Researcher: The target is a transposase from Micrococcales, possibly just one domain of it.

Target sequence: MADYRLILSLLVQDYSYREIEAMAHCSHRAIAKARTVADTRGLSTKPEVEALSADALDQLFTDGRKSGDTDFVPIDVDAVIKARIGRKKPPLKVLWARYLNIPAPTPSTRHYRYERFCQIIAEHVRTHDLTEYLEV

Starting minibinder: SSASEEIILELFKFYFEILIDLLELSAEGDSNISDDELDDMYYEFEDFIDYIEENGDLSEEVISEFESMLEEFEELIYEVKQ

Predicted complex (target, then binder):
């Protein structure tokens, strides 16, 4: 596992990729990944990088998810779909109300508005759930 | 299997319900959805039905239900754009 805290710290101090490869013993690919994270999250100073918790670092680098989605309470889309295709079939507005009751993990984390809630679920159904069931 | 077909139909009905809710938000002026985005929703729906017809072993009855929903959606978009 690349030392992403060190790589980020060196990037915001304007070290070259060659210097970072030598100093952090990492690949060019790891540096490019860290550059993307720094740009997306607006990390520009060493104190900002050092203030990140280990959990925050792990979350930033453990999948390909864009950091722009960190301001919203996640939707459990699979739970929404499971409820809708089950016996009871609660209205979509009720499912959104349940989502709104999930506590925000930080004071700056917001819930999606209904319009965006609908868009996210619709895209997931179209691109993921329906295509999975069509394969025989 | 008929079980898989039933689930696909239920998922597609849910997808249609979501699209109807988005249209209603647009009609009420509570939406950032433009006329061009409404057209995109229609074409995505149509493209998805075409995909299902080419790649699924679904009954003609189920496909006919999808086509009826597409026609209803087109009429609703026309009404919203008025």

Modeller: All structures and binding effects here are computed predictions, not laboratory measurements.

Researcher: With the starting binder as our template, what do S31N, F48Q and D57I do?

Modeller: Predicted binding is about the same, so the template stays. N31 loses serine's hydrogen bond to target E115. Q48 keeps target R126 but gives up L130 and T131, and position 57 has no steady contact either way. The lost contacts seem dispensable here.

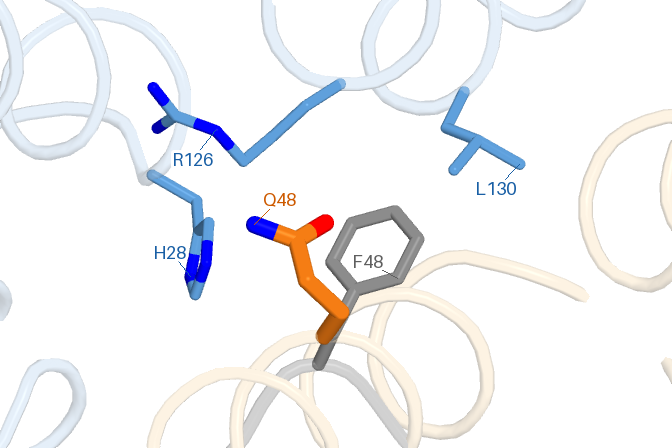
F48Q near target R126 and L130, with the old side chain gray, the new one orange and target residues blue. In every panel, a dashed line is a polar contact in that particular model; the description keeps to bonds found in a majority of the models.

Researcher: What about L11W, L25G and E44D?

Modeller: A large predicted loss, with no reliable placement on the target. L11 normally nestles among target I85, D129, L130 and Y133, where tryptophan may be too bulky. Glycine could also loosen the first helix, and the shorter D44 may miss its salt bridge to target R126.

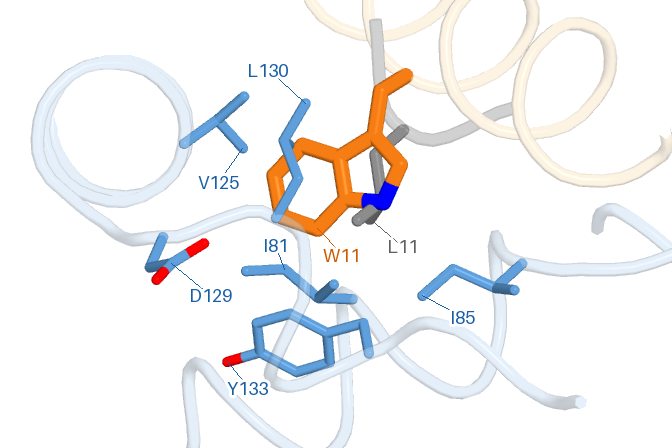
L11W with target I85, D129, L130 and Y133.

Researcher: And F14L with E17D?

Modeller: The modelled interaction is essentially unchanged, and neither swap is kept. F14 spans target V80, I81, R84, L92, I121 and V125. Leucine reaches only I81 and R84, which apparently suffices. D17 preserves the salt bridge to R84.

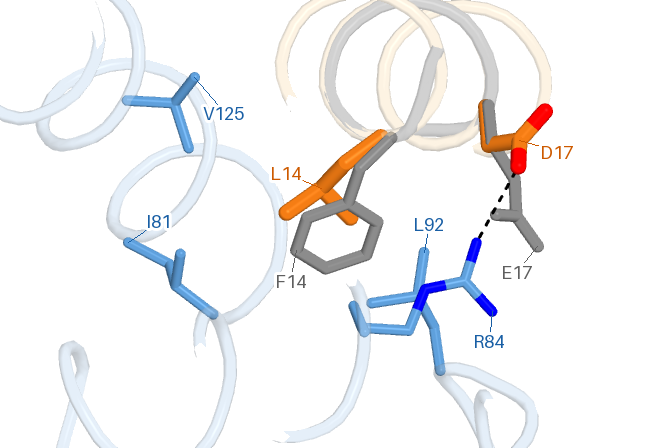
F14L and E17D with target I81, R84, L92 and V125.

Researcher: How does F14D with L25R fare?

Modeller: It underperforms badly in silico and finds no dependable binding position. Aspartate would bury a charge in F14's largely hydrophobic pocket, a plausible cause, though replacing L25 beside target E115 may contribute.

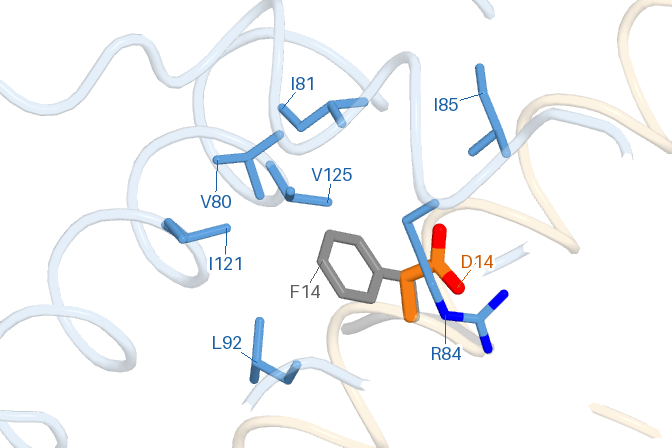
F14D with target V80, I81, L92, I121 and V125.

Researcher: Suppose we take I7F, E17M and I18V.

Modeller: That design is a poorer predicted binder. F7 shifts from target Y133 to I85. M17 lies against target R84 but, being uncharged, cannot form the salt bridge, and the smaller V18 loses target I121. Any of these could contribute.

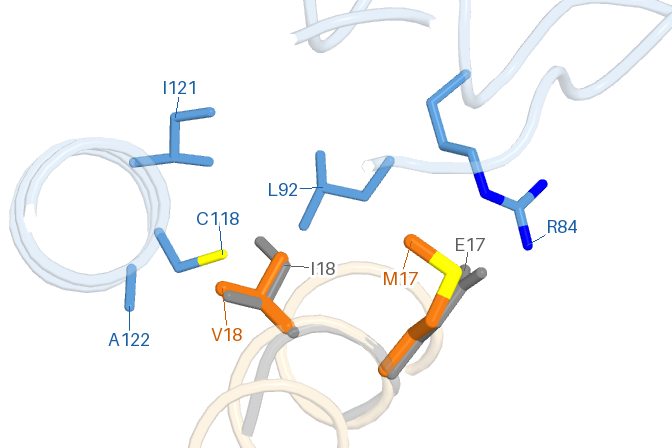
I18V and E17M with target R84, L92, C118, I121 and A122.

Researcher: What happens with F14Y and Y15F?

Modeller: The modelled interaction gets much weaker, leaving no trustworthy complex. One swap adds a hydroxyl in the hydrophobic pocket, where it may lack a hydrogen-bond partner. The other removes one from the ring resting on target A122 and R126. Their effects can't be separated.

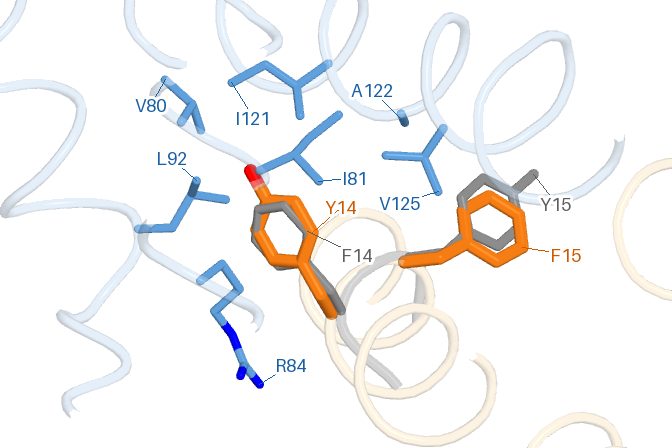
F14Y and Y15F with target I81, L92, I121, A122 and V125.

Researcher: What about L11I, E17D and I33L?

Modeller: A predicted gain, and this design becomes the template. I11 keeps target I85, L130 and Y133 while leaving D129. D17 holds its salt bridge to target R84, and L33 only grazes target E115. Binder E10 now also pairs with R84, and binder F14 reaches target L95. Isoleucine's branching may suit this nonpolar patch, but no swap is isolated.

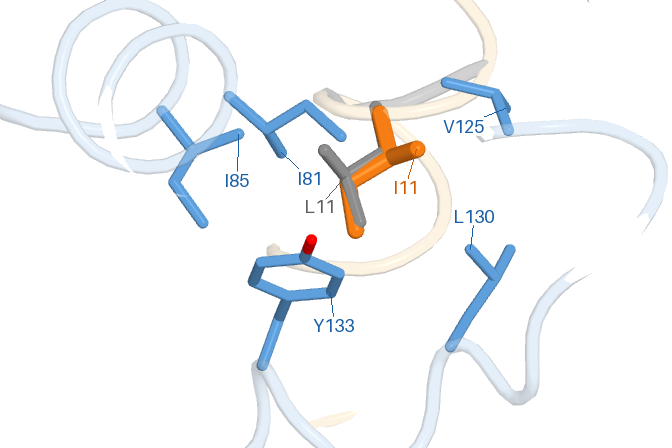
L11I with target I85, L130 and Y133.

Researcher: On that template, how do L22T, E44W and D47Q do?

Modeller: They are predicted to weaken binding sharply, and the binder has no convincing placement. Threonine may cover target E115, C118 and Q119 less well than leucine and is less comfortable in a helix. Tryptophan replaces a salt bridge to target R126 with bulk. D47 has no steady contact to lose.

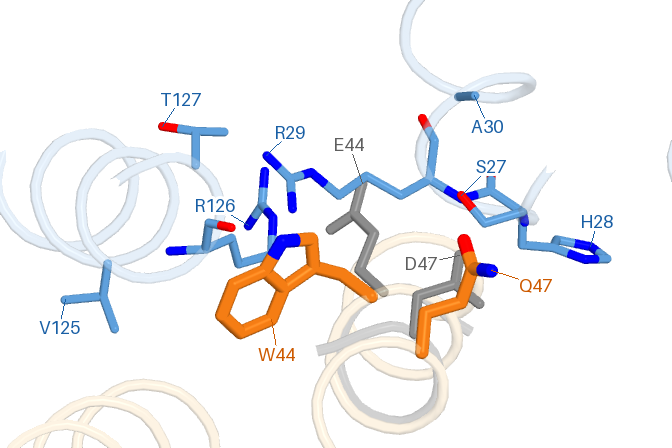
E44W and D47Q near target V125, R126 and T127.

Researcher: And L25Q with D30N?

Modeller: The design underperforms in silico. Q25 trades leucine's contact with target E115 for Y114, while position 30 still only brushes E115. Binder S31 also loses its hydrogen bond to E115, so the grip on this edge may loosen.

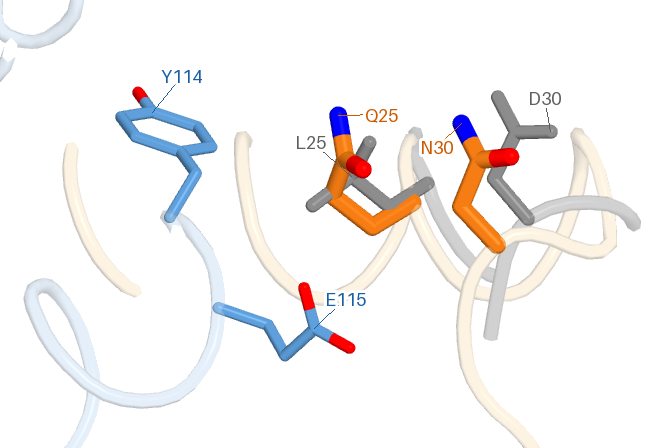
L25Q and D30N with target Y114 and E115.

Researcher: What do L22M, D47E and L70E give?

Modeller: A predicted loss. M22 keeps target C118 and Q119 but drops E115. Positions 47 and 70 make no steady target contact, so the interface explains little. A charge at 70 might disturb the binder's own helical packing.

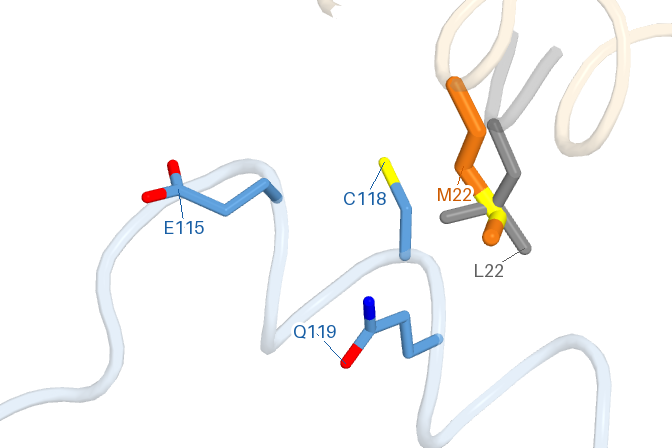
L22M with target E115, C118 and Q119.

Researcher: How about I18L, L22M and G56Y?

Modeller: The modelled interaction gets stronger, and all three enter the template. L18 meets the same target residues as isoleucine, L92, C118, I121 and A122, and M22 again drops E115. Where glycine made no steady contact, Y56 hydrogen-bonds to target D129 and the L130 backbone and rests on L134. That new anchor is the likeliest explanation, though it isn't tested alone.

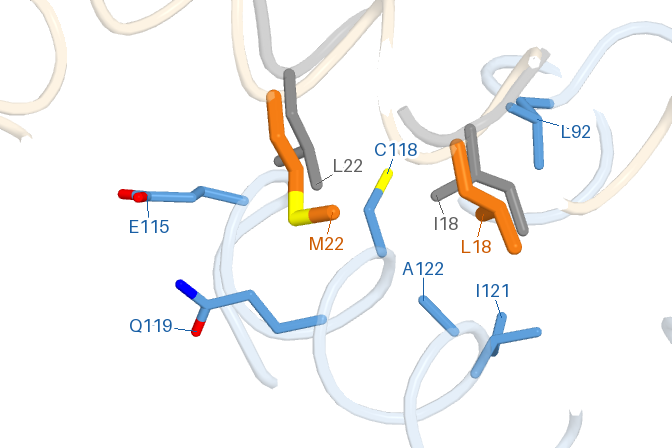
I18L and L22M with target L92, C118, Q119, I121 and A122.

Researcher: What about S4E with F14L?

Modeller: This design outperforms the template in silico and replaces it. E4 touches target L134, as serine does. L14 again keeps just target I81 and R84, while binder I11 gains I81, perhaps using the freed space. F14L made no difference alongside E17D earlier, so S4E or the changed surroundings may matter.

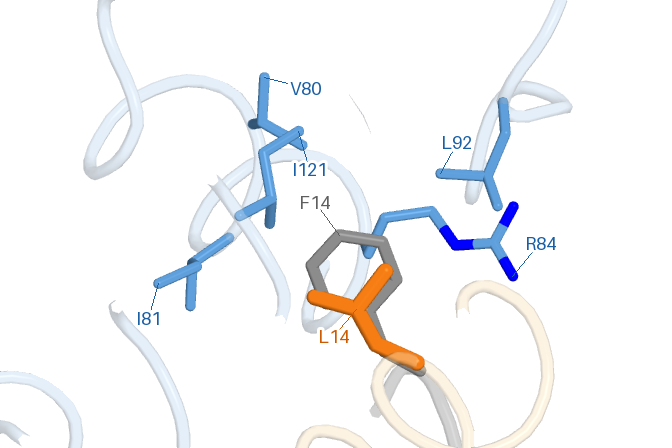
F14L with target V80, I81, R84, L92 and I121.

Researcher: And I7M, L14S and F48L?

Modeller: A far poorer predicted binder, with no credible docking. The swaps alter I7 on target I85, Y133 and L134, L14 on I81 and R84, and F48 on V125, R126 and L130. Small, polar serine is a reasonable suspect, since aspartate and tyrosine at 14 also accompany large losses.

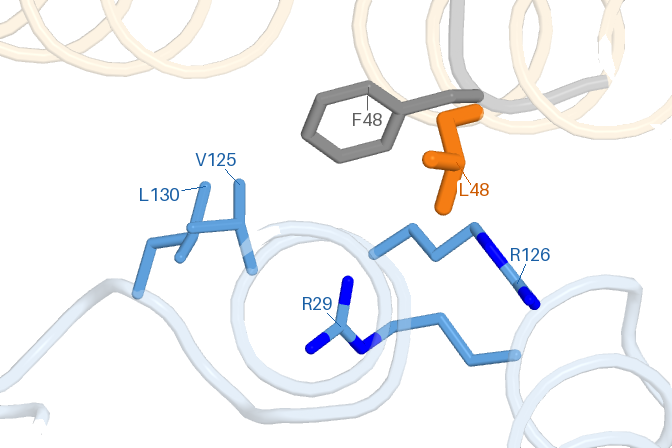
F48L with target V125, R126 and L130.

Researcher: What follows from I11S, D47G and F48A?

Modeller: Predicted binding weakens greatly, and the binder shifts. S11 merely skims the target patch around I85 and L130 that isoleucine fills, and A48 loses phenylalanine's contacts. Stripping both probably leaves too little nonpolar contact around L130. G47, still away from the target, could destabilize the second helix.

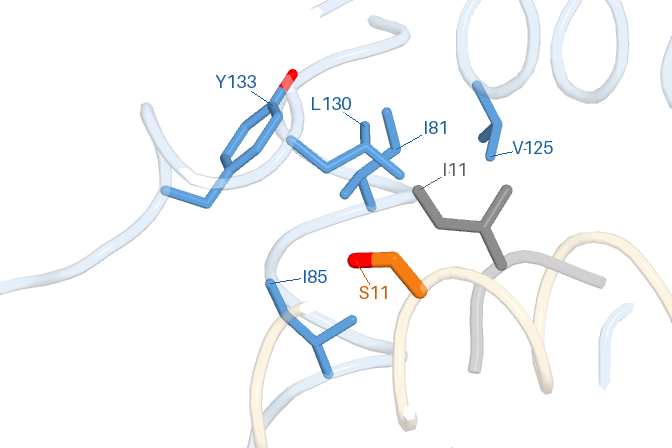
I11S with target I81, I85, L130 and Y133.

Researcher: How do L18I, D47Y and Y56F compare?

Modeller: They bring a large predicted loss and a displaced binder. I18 keeps leucine's partners, and Y47 makes no steady contact. Without the hydroxyl, F56 loses the hydrogen bonds to target D129 and L130 and moves from L134 to Y133. That supports Y56 as an anchor, without proving it.

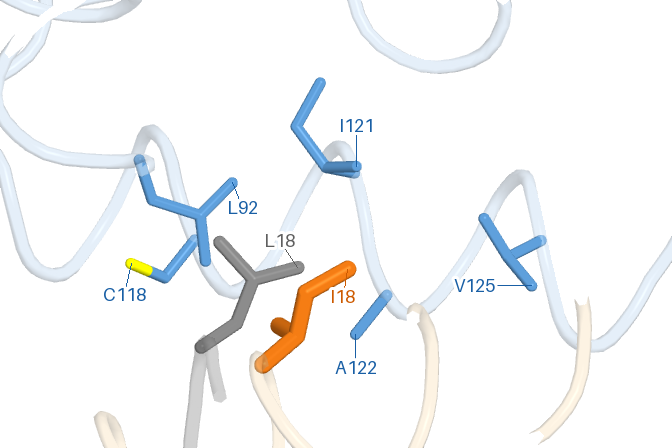
L18I with target L92, C118, I121 and A122.

Researcher: What about E4R, L18F and D21N?

Modeller: The modelled interaction gets far weaker. R4 still touches target L134. F18 loses target L92 and I121 and picks up Q119, suggesting the ring doesn't fit leucine's recess. N21 loses aspartate's hydrogen bond to target Y114 and scarcely reaches it.

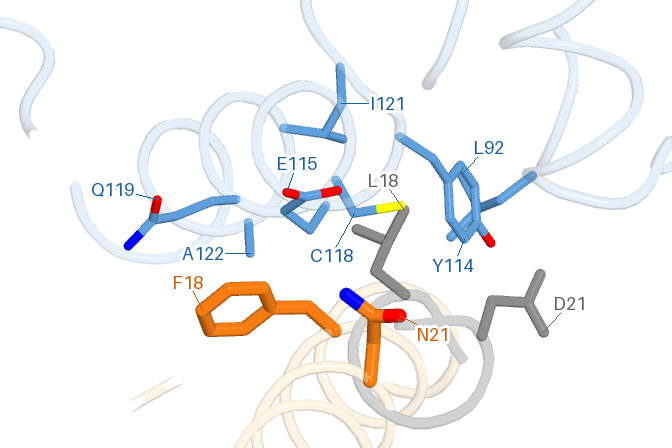
L18F and D21N with target L92, Y114, Q119 and I121.

Researcher: And L18A, E44Q and D47E?

Modeller: No real change is predicted, so the template stays. A18 retains only target C118, but binder L14 gains target V80 and I121, perhaps compensating. Q44 rests on target R126 without the salt bridge, and E47 has no steady contact. Position 18 seems to tolerate shrinking better than enlarging.

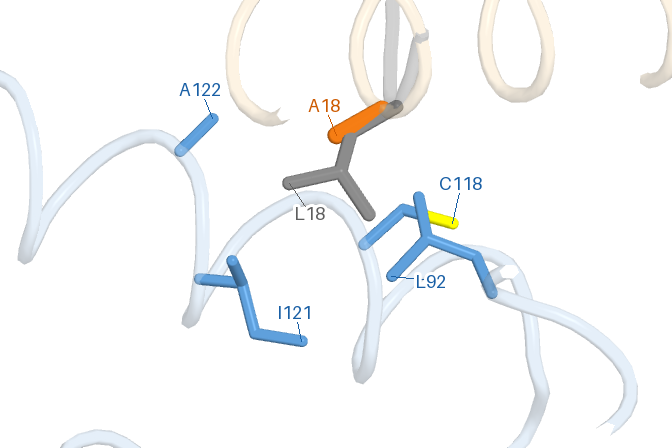
L18A with target L92, C118, I121 and A122.

Researcher: What do I8L, D21W and L25W do?

Modeller: The design falls far short of the template in silico. L8 keeps target L134 but loses L130. W21 spreads over target Y114, E115 and C118 but loses the Y114 hydrogen bond, while W25 stays on E115. Binder M22 loses C118, so the rings may crowd their neighbors.

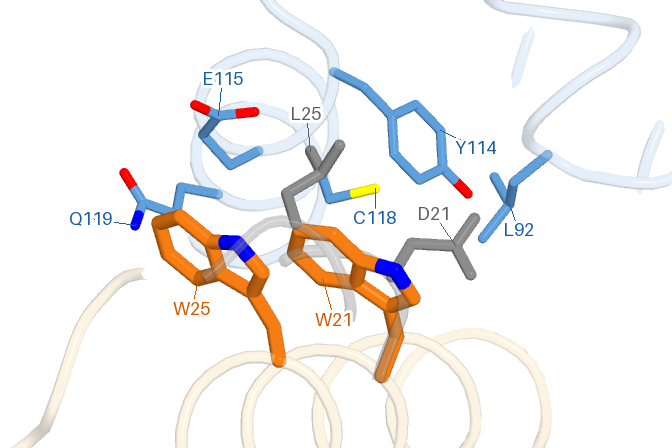
D21W and L25W with target Y114, E115 and C118.

Researcher: Which design is best overall?

Modeller: The template carrying S4E, L11I, F14L, E17D, I18L, L22M, I33L and G56Y. It is a far better predicted binder than the start, with a confidently modelled interface.

Final sequence: SSAEEEIILEIFKLYFDLLIDMLELSAEGDSNLSDDELDDMYYEFEDFIDYIEENYDLSEEVISEFESMLEEFEELIYEVKQ

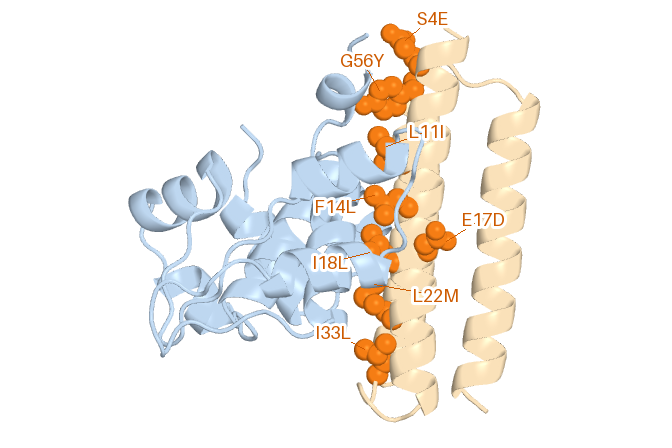
The final complex, with the target pale blue, the binder pale orange and side chains that differ from the start as orange spheres.

Researcher: So what does this target want from a binder?

Modeller: The predictions favor a first helix with medium-sized nonpolar side chains. Isoleucines at 7, 8 and 11 cover target I85, L130, Y133 and L134, leucine or phenylalanine at 14 meets I81, and L18, M22 and L25 follow the target helix from A122 back to E115. Binder Y15 and F48 rest on target V125 and R126, although glutamine at 48 is tolerated in the starting design.

Around that core, they favor an acid at binder 17 for target R84, aspartate at 21 for Y114, and tyrosine at 56 for D129 and the L130 backbone. Position 44 accepts glutamate or glutamine against target R126.

They disfavor polar groups at binder 11 and 14, large rings at 11, 18, 21 and 44, and removing the hydroxyl at 56. Because the swaps come in groups, each of these preferences is an inference.